The target was a DUF3788 domain-containing protein from Bacillota.

Target sequence: MICRENHAYPPSMAEISDYIHNPLWDTFCAYLEKNYRVKPALAFSKCSWEPGWNIRFQKGGRSLCTVYPRENTFAVMVVIGRKEKERFEAALPSFRPEIQQIYRDTQEGNGQKWLMIELENHDVLYEDVKRMLEIRASGKVRLSSAPE

Starting minibinder sequence: MKIEILEEINFEDVDSFDRKMEEATKNAQPDFSLVPKIYEVIKKKYDFENPSKLALSSDEKVYFFVESNNKYYLFILDREDLDQ

Structure prediction before any mutation:
């Protein structure tokens, strides 16, 4: 059990995993370590989109994603900025409708969209989240989505 | 409420501006609720035309990024000023 908004008591990674209570979380952490060589970093914020303890994954001084642990689920936040925008929008029709809706509904600030995707157990959106991260990390889309 | 701008940084181009935004995400996260509050302070000094705005907040500081007419600004504020 964790109290996400209690700055005085940082949770352990084991407590976070128990709180999320979702095997996809462990799979995701392993994926990030294997594919991007990034480890989870615990952080606290009073004023983020979702305040409290969160988990950051950063590579080369850039945010790859930020995870907000929730009871029995977790949300992944991925930034699509100016450098990713053209490639992401070209690929957008190949994403599931839920991702397309999130993109449309997300507020843009200074050329950036901060996309928040909640992942439940066995969530079909997980594959799309991995594709979003590939675009964020390298600007490549694994699957061809552009009209020929 | 008394909100003080601690630092003001101008950027020559969008690339340096974007790099600073990326750097700020190491310690700060977006908080859209702060944007109107901070902008009321900023607009007392600046007359921006159709600005695009983003607030990235940490526990200690807020990084307020403004883009207007291909000009790029960062205003750094003390987070405590915004808690009042």
């Amino acid at each position: 059990m964790i109290c996400r908004e209690n700055h005085a008591y940082p949770p352990s990674m084991a407590e976070i995993s128990d709180y999320i209570h979702n095997p996809l979380w462990d799979t995701f952490c392993a994926y990030l370590e294997k594919n991007y060589r990034v480890k989870p970093a615990l952080a606290f914020s009073k004023c983020s989109w979702e305040p409290g303890w969160n988990i950051r994954f950063q590579k080369g001084g850039r945010s790859l994603c930020t995870v907000y642990p929730r009871e029995n689920t977790f949300a992944v936040m991925v930034v699509i900025g100016r450098k990713e925008k053209e490639r992401f929008e070209a690929a957008l029709p190949s994403f599931r409708p839920e991702i397309q809706q999130i993109y449309r509904d997300t507020q843009e600030g200074n050329g950036q969209k901060w996309l928040m995707i909640e992942l439940e157990n066995h969530d079909v959106l997980y594959e799309d989240v991995k594709r979003m991260l590939e675009i964020r990390a390298s600007g490549k889309v694994r699957l061809s989505s552009a009209p020929e | 409420m008394k909100i003080e701008i601690l630092e003001e940084i101008n950027f020559e181009d969008v690339d340096s501006f974007d790099r600073k935004m990326e750097e700020a995400t190491k310690n700060a996260q977006p908080d859209f609720s702060l944007v109107p509050k901070i902008y009321e302070v900023i607009k007392k000094k600046y007359d921006f035309e159709n600005p695009s705005k983003l607030a990235l907040s940490s526990d200690e500081k807020v990084y307020f990024f403004v883009e207007s007419n291909n000009k790029y600004y960062l205003f750094i504020l003390d987070r405590e000023d915004l808690d009042q």

All structures and binding outcomes described here were predicted by computation, and none was measured in an experiment.

The first candidate, with arginine in place of Gln29 and phenylalanine in place of Leu54, was predicted to bind about as well as the starting design. In a binder loop, Gln29 had hydrogen-bonded to the target's Asn54 and Tyr68. Arginine bonded to Thr66 and Tyr68 but lay near the target's positively charged Arg56. On the binder's second strand, Phe54 added contacts with the target's Gly109 and Asn110. Charge repulsion may have offset the extra packing, and neither substitution was kept.

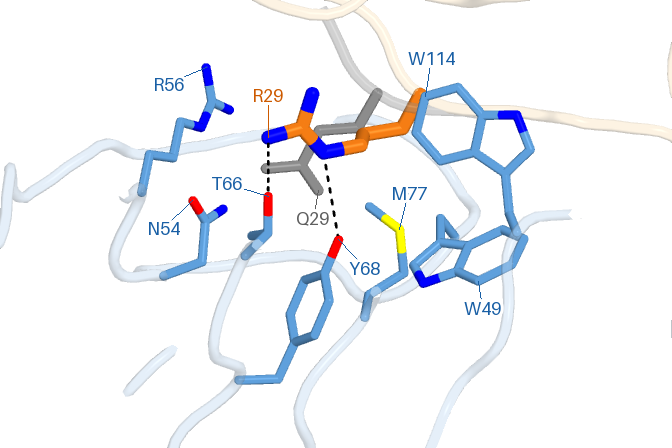
Arginine in place of Gln29 near target residues including Arg56, Thr66 and Tyr68, with the old side chain gray, the new one orange and the target's residues blue. Here and below, any dashes link polar atoms that lie close in one sampled model; the text goes by what most predictions agree on, which may be fewer bonds.

With asparagine in place of Ser52 and histidine in place of Leu54, predicted affinity improved greatly. Asn52, also on the second strand, preserved serine's hydrogen bond to the backbone of the target's Asn110. Leucine had packed only against the target's Trp114, whereas histidine also reached Gly109 and hydrogen-bonded to Asn110. A polar ring plausibly suited this meeting of an aromatic side chain and a polar loop. The candidate became the current lead, carrying both substitutions forward.

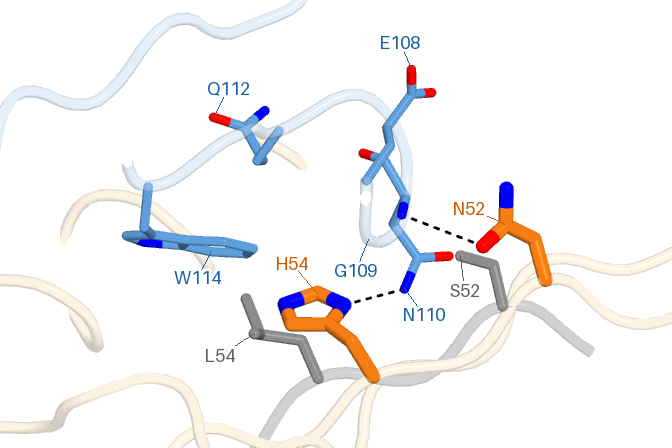
Asparagine in place of Ser52 and histidine in place of Leu54, beside the target's Gly109, Asn110 and Trp114.

Asparagine in place of Phe65 brought a steep predicted decline from the current lead. On the binder's third strand, a backbone hydrogen bond to the target's Asn110 gave way to a side-chain one, and the binder's Met21 lost its packing against Asn110 and Gln112. The phenyl ring may have supported the binder's shape there.

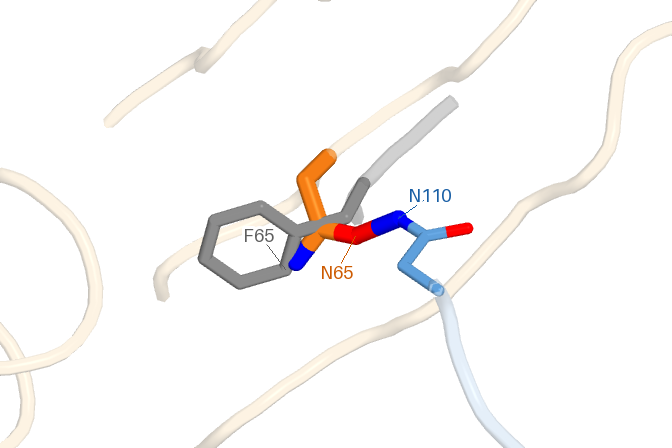
Asparagine in place of Phe65, beside the target's Asn110.

Modelled binding deteriorated sharply with leucine in place of Asn52. Asparagine had hydrogen-bonded to the backbone of the target's Asn110, which a leucine side chain cannot do. That explanation remained tentative, because the candidate could not be placed reliably on the target.

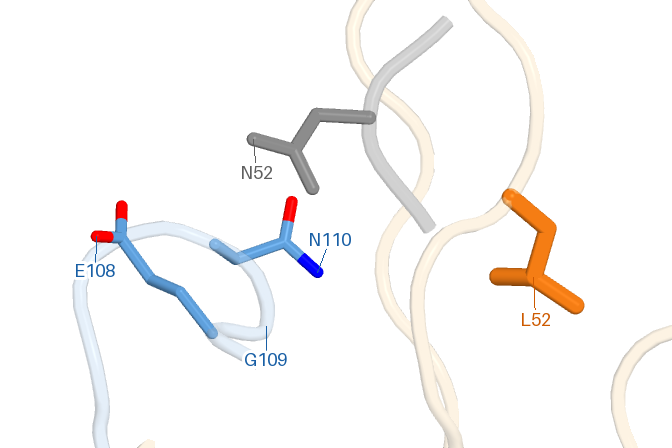
Leucine in place of Asn52, overlaid on the earlier design's pose beside the target's Glu108, Gly109 and Asn110.

Taken on its own, asparagine in place of Ser58 was predicted to disfavor binding strongly. This loop serine had only grazed the target's Cys47, and asparagine made no lasting contact. The binder's Phe32 lost its packing against the target's Glu108, but the contacts did not explain so large a drop.

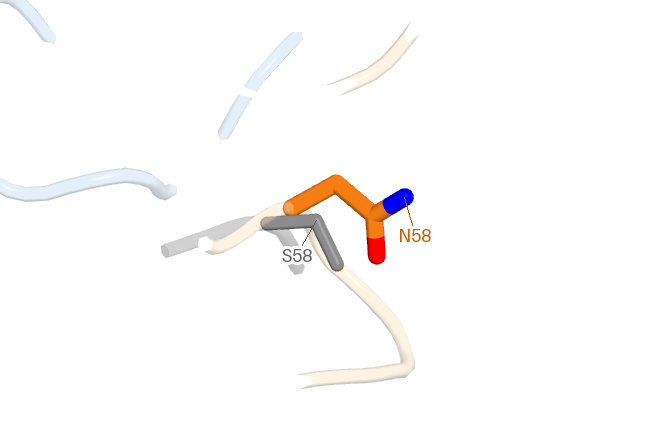
Asparagine in place of Ser58, with no target residue near enough to be drawn.

The candidate with histidine in place of Lys26 and asparagine in place of Phe32 was predicted to be a much weaker binder than the current lead. His26, on the binder's first helix, gained hydrogen bonds to the target's Gln58. On the second helix, however, Phe32 had rested against the target's Gln107, Glu108, Gly109 and Trp114, and asparagine held none of these. Losing the ring seemed the likelier cause, although the substitutions were not tested separately.

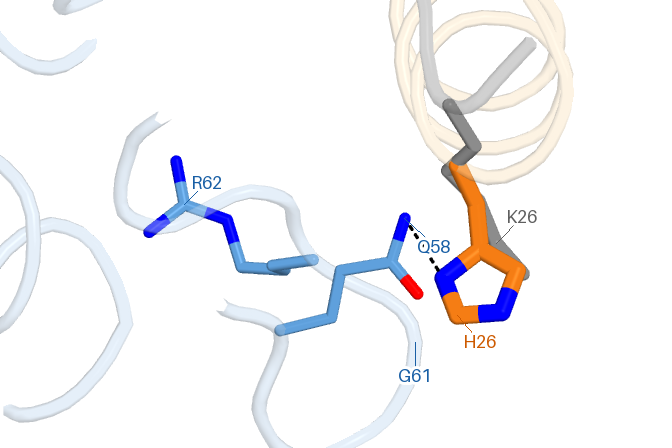
Histidine in place of Lys26, beside the target's Gln58, Gly61 and Arg62.

With leucine in place of Phe32 and tyrosine in place of Glu67, computed affinity fell steeply. The pair removed both the ring that lay against the target's Trp114 and a third-strand carboxylate that formed a salt bridge with the target's Arg82. Either loss could have mattered, and no trustworthy bound arrangement emerged to distinguish them.

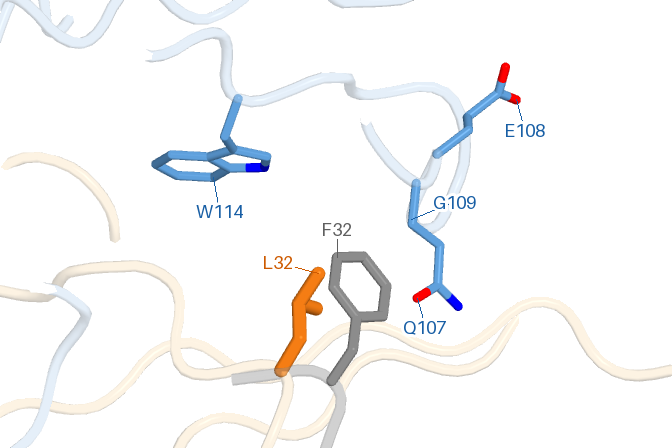
Leucine in place of Phe32, with the target's Gln107, Glu108, Gly109 and Trp114.

Tyrosine in place of Phe17, together with glutamine in place of Arg79, gave a large predicted decline. On the first helix, Tyr17 added a hydrogen bond to the target's Asn110, while the binder's Asn52 and His54 lost theirs to that residue. The new hydroxyl may have disturbed the existing network. On the third helix, Arg79 had only brushed the target's Ser48, and glutamine found no stable partner.

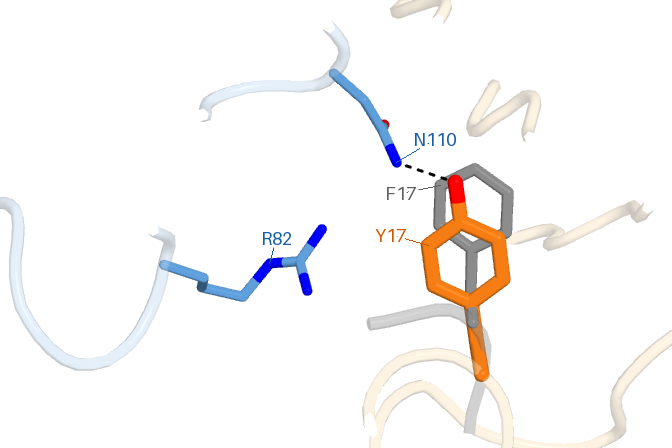
Tyrosine in place of Phe17, beside the target's Arg82 and Asn110.

Predicted binding improved with leucine in place of Lys26. Lysine had made a backbone hydrogen bond to the target's Arg56 and packed against Gln58. Leucine kept both, added a backbone bond to Gln58, and spread across the target's Gly61, Arg62 and Ser63. A neutral, branched side chain probably fitted this arginine-rich area better than another positive charge. This candidate became the current lead.

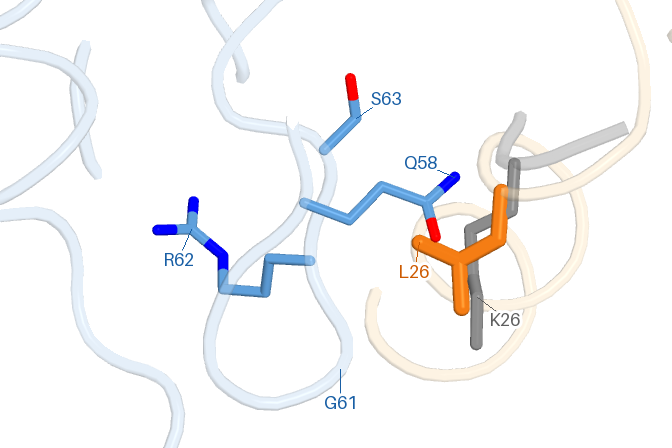
Leucine in place of Lys26, beside the target's Gln58, Gly61, Arg62 and Ser63.

Taken together, phenylalanine in place of Asn52 and tyrosine in place of Lys53 were predicted to disfavor binding heavily. Phe52 bonded to the target's Asn110 only through its own backbone, and Tyr53 stayed as peripheral as lysine had been. The binder's His54 also lost its side-chain bond to Asn110 and its packing against the target's Trp114, suggesting that the added bulk had shifted the second strand.

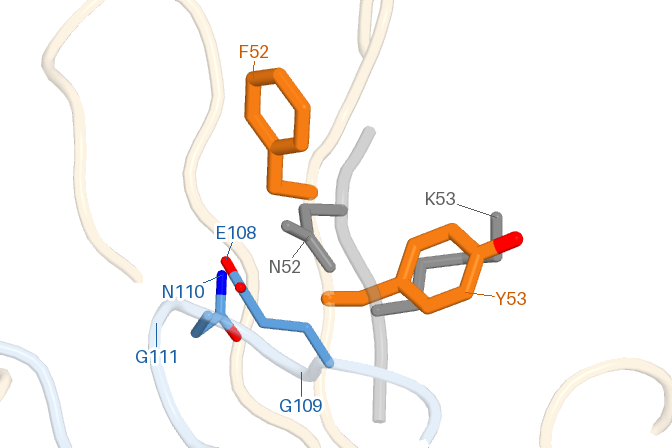
Phenylalanine in place of Asn52 and tyrosine in place of Lys53, beside the target loop from Glu108 to Gly111.

The candidate with glutamine in place of Leu26 was essentially no different from the current lead in predicted binding. Glutamine retained the backbone bonds to the target's Arg56 and Gln58, and traded packing against Arg62 and Ser63 for a hydrogen bond to the backbone of Gly61. Leucine's earlier advantage may therefore have owed more to removing a charge than to being hydrophobic. Leu26 stayed.

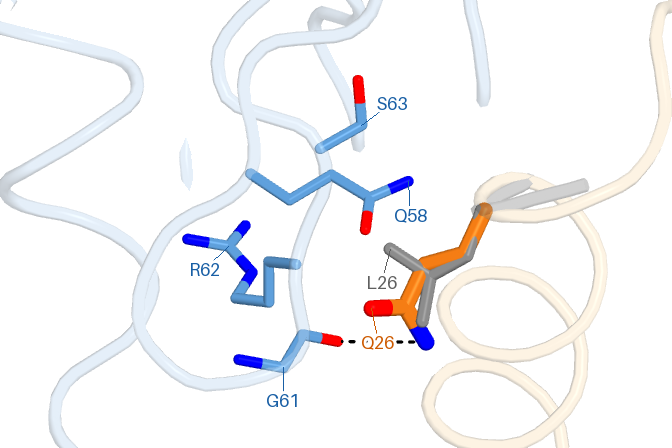
Glutamine in place of Leu26, beside the target's Gln58, Gly61, Arg62 and Ser63.

With tyrosine in place of Phe17 and asparagine in place of Phe32, expected affinity dropped sharply. Tyr17 again bonded to the target's Asn110 while the binder's Asn52 and His54 lost their bonds to it, and Asn32 again left the patch around the target's Trp114. Both disruptions had now recurred, but their separate costs remained unknown.

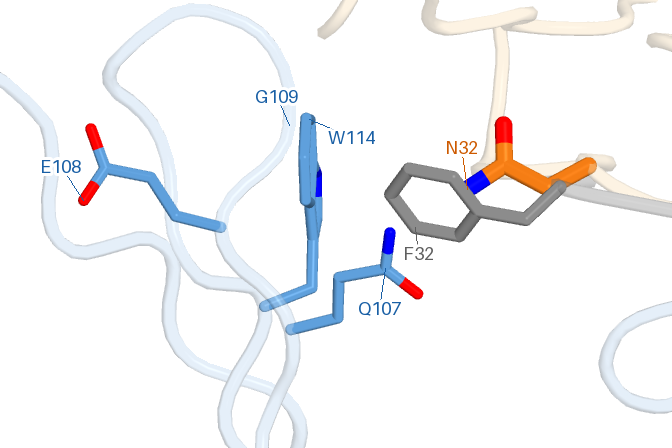
Asparagine in place of Phe32, with the target's Gln107, Glu108, Gly109 and Trp114.

Valine in place of His54, with phenylalanine in place of Arg79, produced a predicted decline from the current lead. Valine still touched the target's Gly109 and Trp114 but neither packed against nor bonded to Asn110. Phe79 made no persistent contact, where arginine had made only a marginal one. The contacts pointed toward position 54 without isolating it.

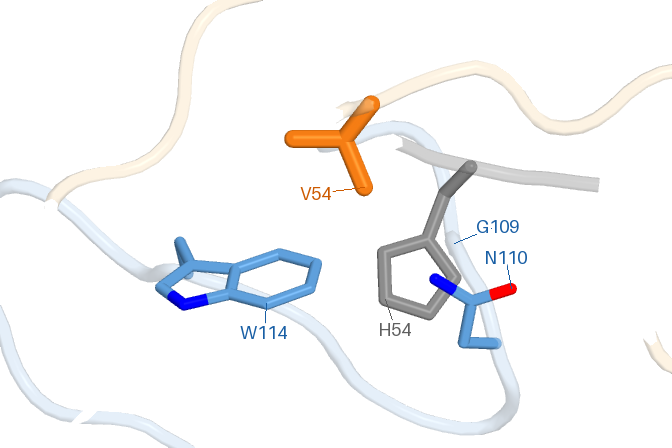
Valine in place of His54, beside the target's Gly109, Asn110 and Trp114.

Modelled binding remained comparable with glycine in place of Thr25. This first-helix threonine had only skimmed the target's Ser63, Val79 and Trp114, so there was probably little to lose, and glycine still grazed Trp114. The binder's His54 also lost its hydrogen bond to the target's Asn110, a caution against treating that bond alone as decisive. Glycine was not adopted.

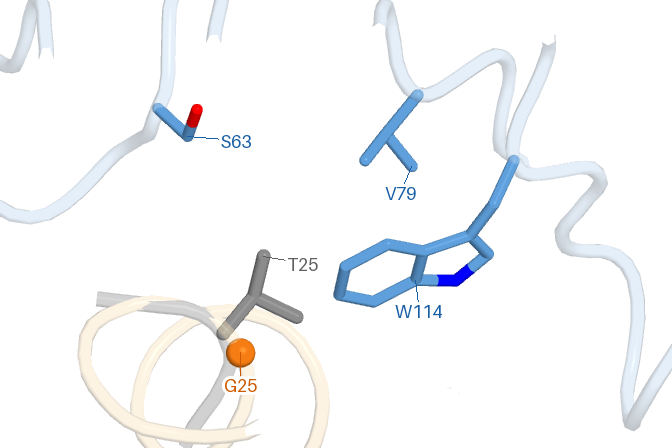
Glycine in place of Thr25, near the target's Ser63, Val79 and Trp114.

As a pair, glutamine in place of Thr25 and leucine in place of Gln29 were predicted to favor binding. The longer Gln25 packed against the target's Val79 and hydrogen-bonded to Trp114. Leu29 gave up a hydrogen bond to the target's Tyr68 and contact with Trp49, settling against Cys47, Thr66 and Tyr68. Nearby, the binder's Asp31 and Ser33 gained hydrogen bonds to the target's Ser48. The whole segment seemed to fit more closely, though neither substitution could be credited alone. Both joined the current lead.

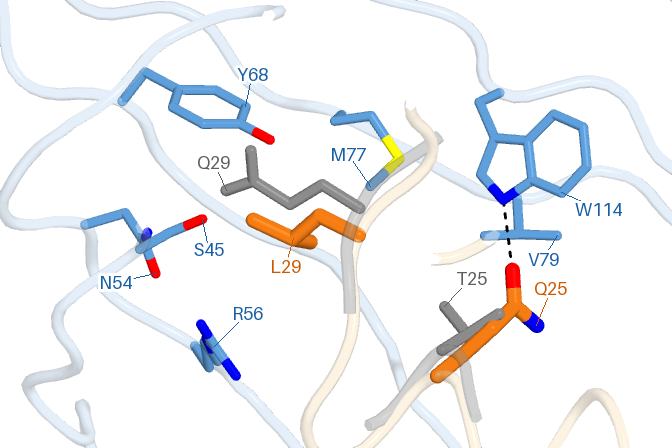
Glutamine in place of Thr25 and leucine in place of Gln29, among target residues including Arg56, Tyr68, Val79 and Trp114.

The candidate with aspartate in place of Arg19 and leucine in place of His54 was predicted to be a far weaker binder. Asp19 created a salt bridge to the target's Lys83 from a previously unengaged first-helix position. Leu54, however, kept only its contact with the target's Gly109, and the binder's Gln25 and Phe32 lost interactions with Trp114. The new charge pair apparently could not compensate.

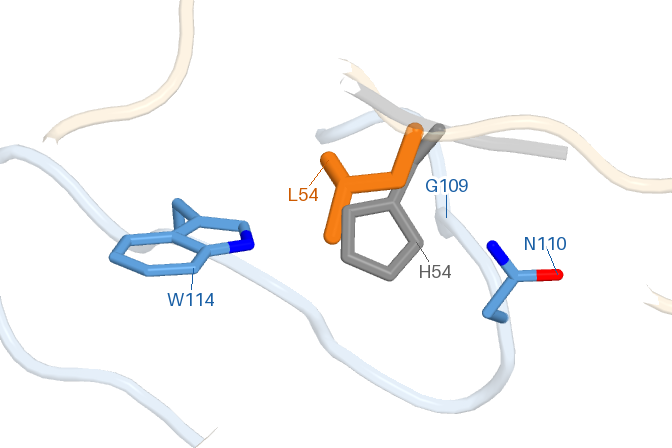
Leucine in place of His54, with the target's Gly109, Asn110 and Trp114.

With aspartate in place of Asn52, computed affinity held steady. Aspartate preserved the packing against the target's Asn110 and the bond to its backbone, while neighboring hydrogen bonds rearranged. Its similar size and polarity probably explained why it was tolerated where leucine was not. The current lead kept Asn52.

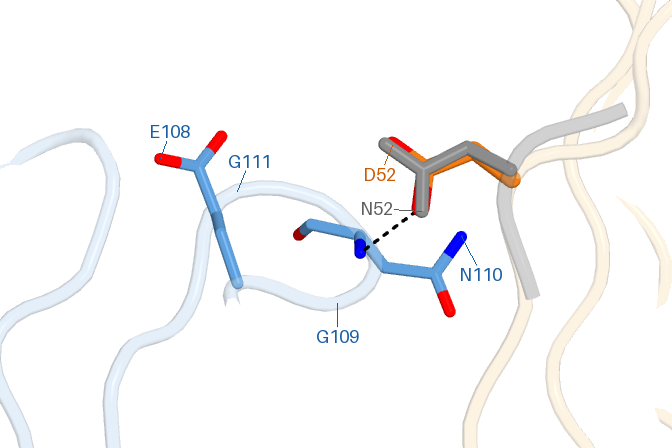
Aspartate in place of Asn52, beside the target loop from Glu108 to Gly111.

Leucine in place of His54, this time alone, caused a large predicted decline. Leucine packed against the target's Gly109 and Trp114 but lost both the packing and the hydrogen bond with Asn110. The binder's Gln25 also switched its hydrogen bond from the target's Trp114 to Gln112. This isolated histidine's importance, which plausibly lay in engaging Asn110 and Trp114 together.

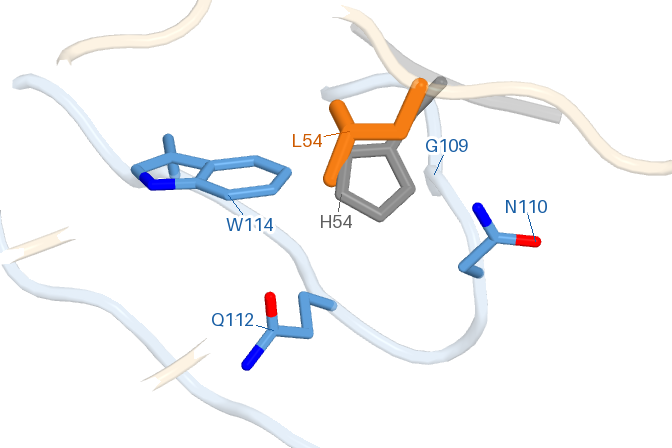
Leucine in place of His54, beside the target's Gly109, Asn110, Gln112 and Trp114.

Predicted binding deteriorated greatly with alanine in place of Asn10 and tyrosine in place of Glu22. Position 10, on the binder's first strand, had no lasting target contact before or after. Glu22, on the first helix, had formed salt bridges with the target's Arg62 and Arg136, despite lying near Glu84. Tyrosine packed against those arginines and hydrogen-bonded to Glu84 but offered no negative charge. The lost salt bridges were the likeliest cause, although an effect of Ala10 on the fold could not be excluded.

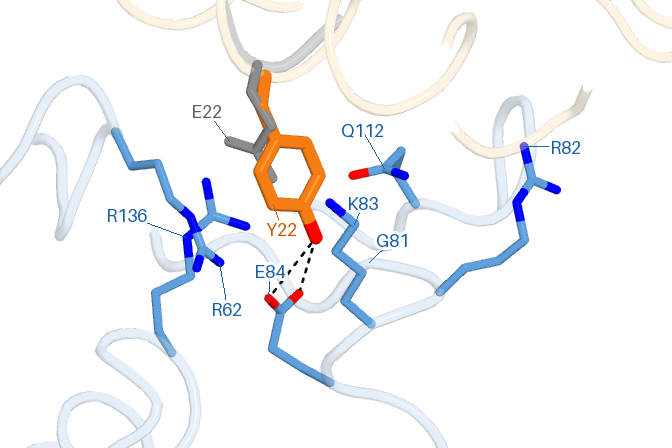
Tyrosine in place of Glu22, among target residues including Arg62, Glu84 and Arg136.

The best design overall carried glutamine in place of Thr25, leucine in place of Lys26, leucine in place of Gln29, asparagine in place of Ser52 and histidine in place of Leu54. It was predicted to bind far better than the starting design, and its interface was modelled with confidence.

Final sequence: MKIEILEEINFEDVDSFDRKMEEAQLNALPDFSLVPKIYEVIKKKYDFENPNKHALSSDEKVYFFVESNNKYYLFILDREDLDQ

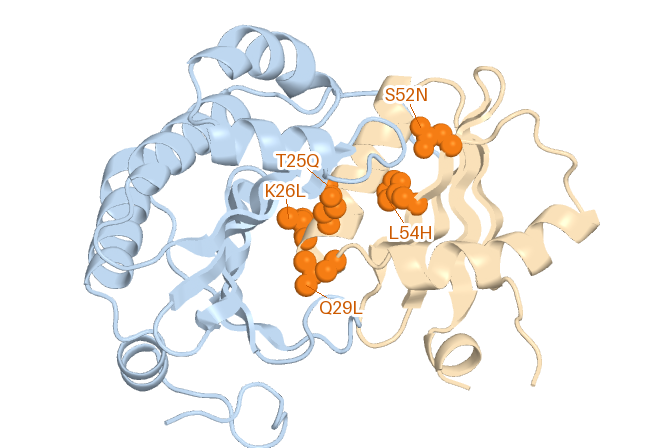
The whole final complex, with the target pale blue, the binder pale orange and the side chains that differ from the start as orange spheres.

Above all, the predictions favored a binder that engaged the target's Asn110 loop and neighboring Trp114 together. On the binder, that meant histidine at position 54 and a compact polar side chain, asparagine or aspartate, at 52. They also favored keeping phenylalanine at 65, and probably at 17 and 32, although those two were changed only alongside other positions.

Along the binder's first helix and the following loop, the predictions favored an uncharged leucine or glutamine at 26, and glutamine at 25 paired with leucine at 29. The best design also met the target's arginines with acidic side chains, its Glu22 facing Arg62 and Arg136, and its Asp18 and Glu67 facing Arg82.

The predictions argued against bulky hydrophobic residues at binder position 52, aliphatic ones at 54 and, for unclear reasons, asparagine in place of Ser58. Less directly, they argued against removing the charge of Glu22 or Glu67. A new hydrogen bond or salt bridge did not rescue predicted binding in candidates that also gave up established contacts around the target's Asn110 and Trp114.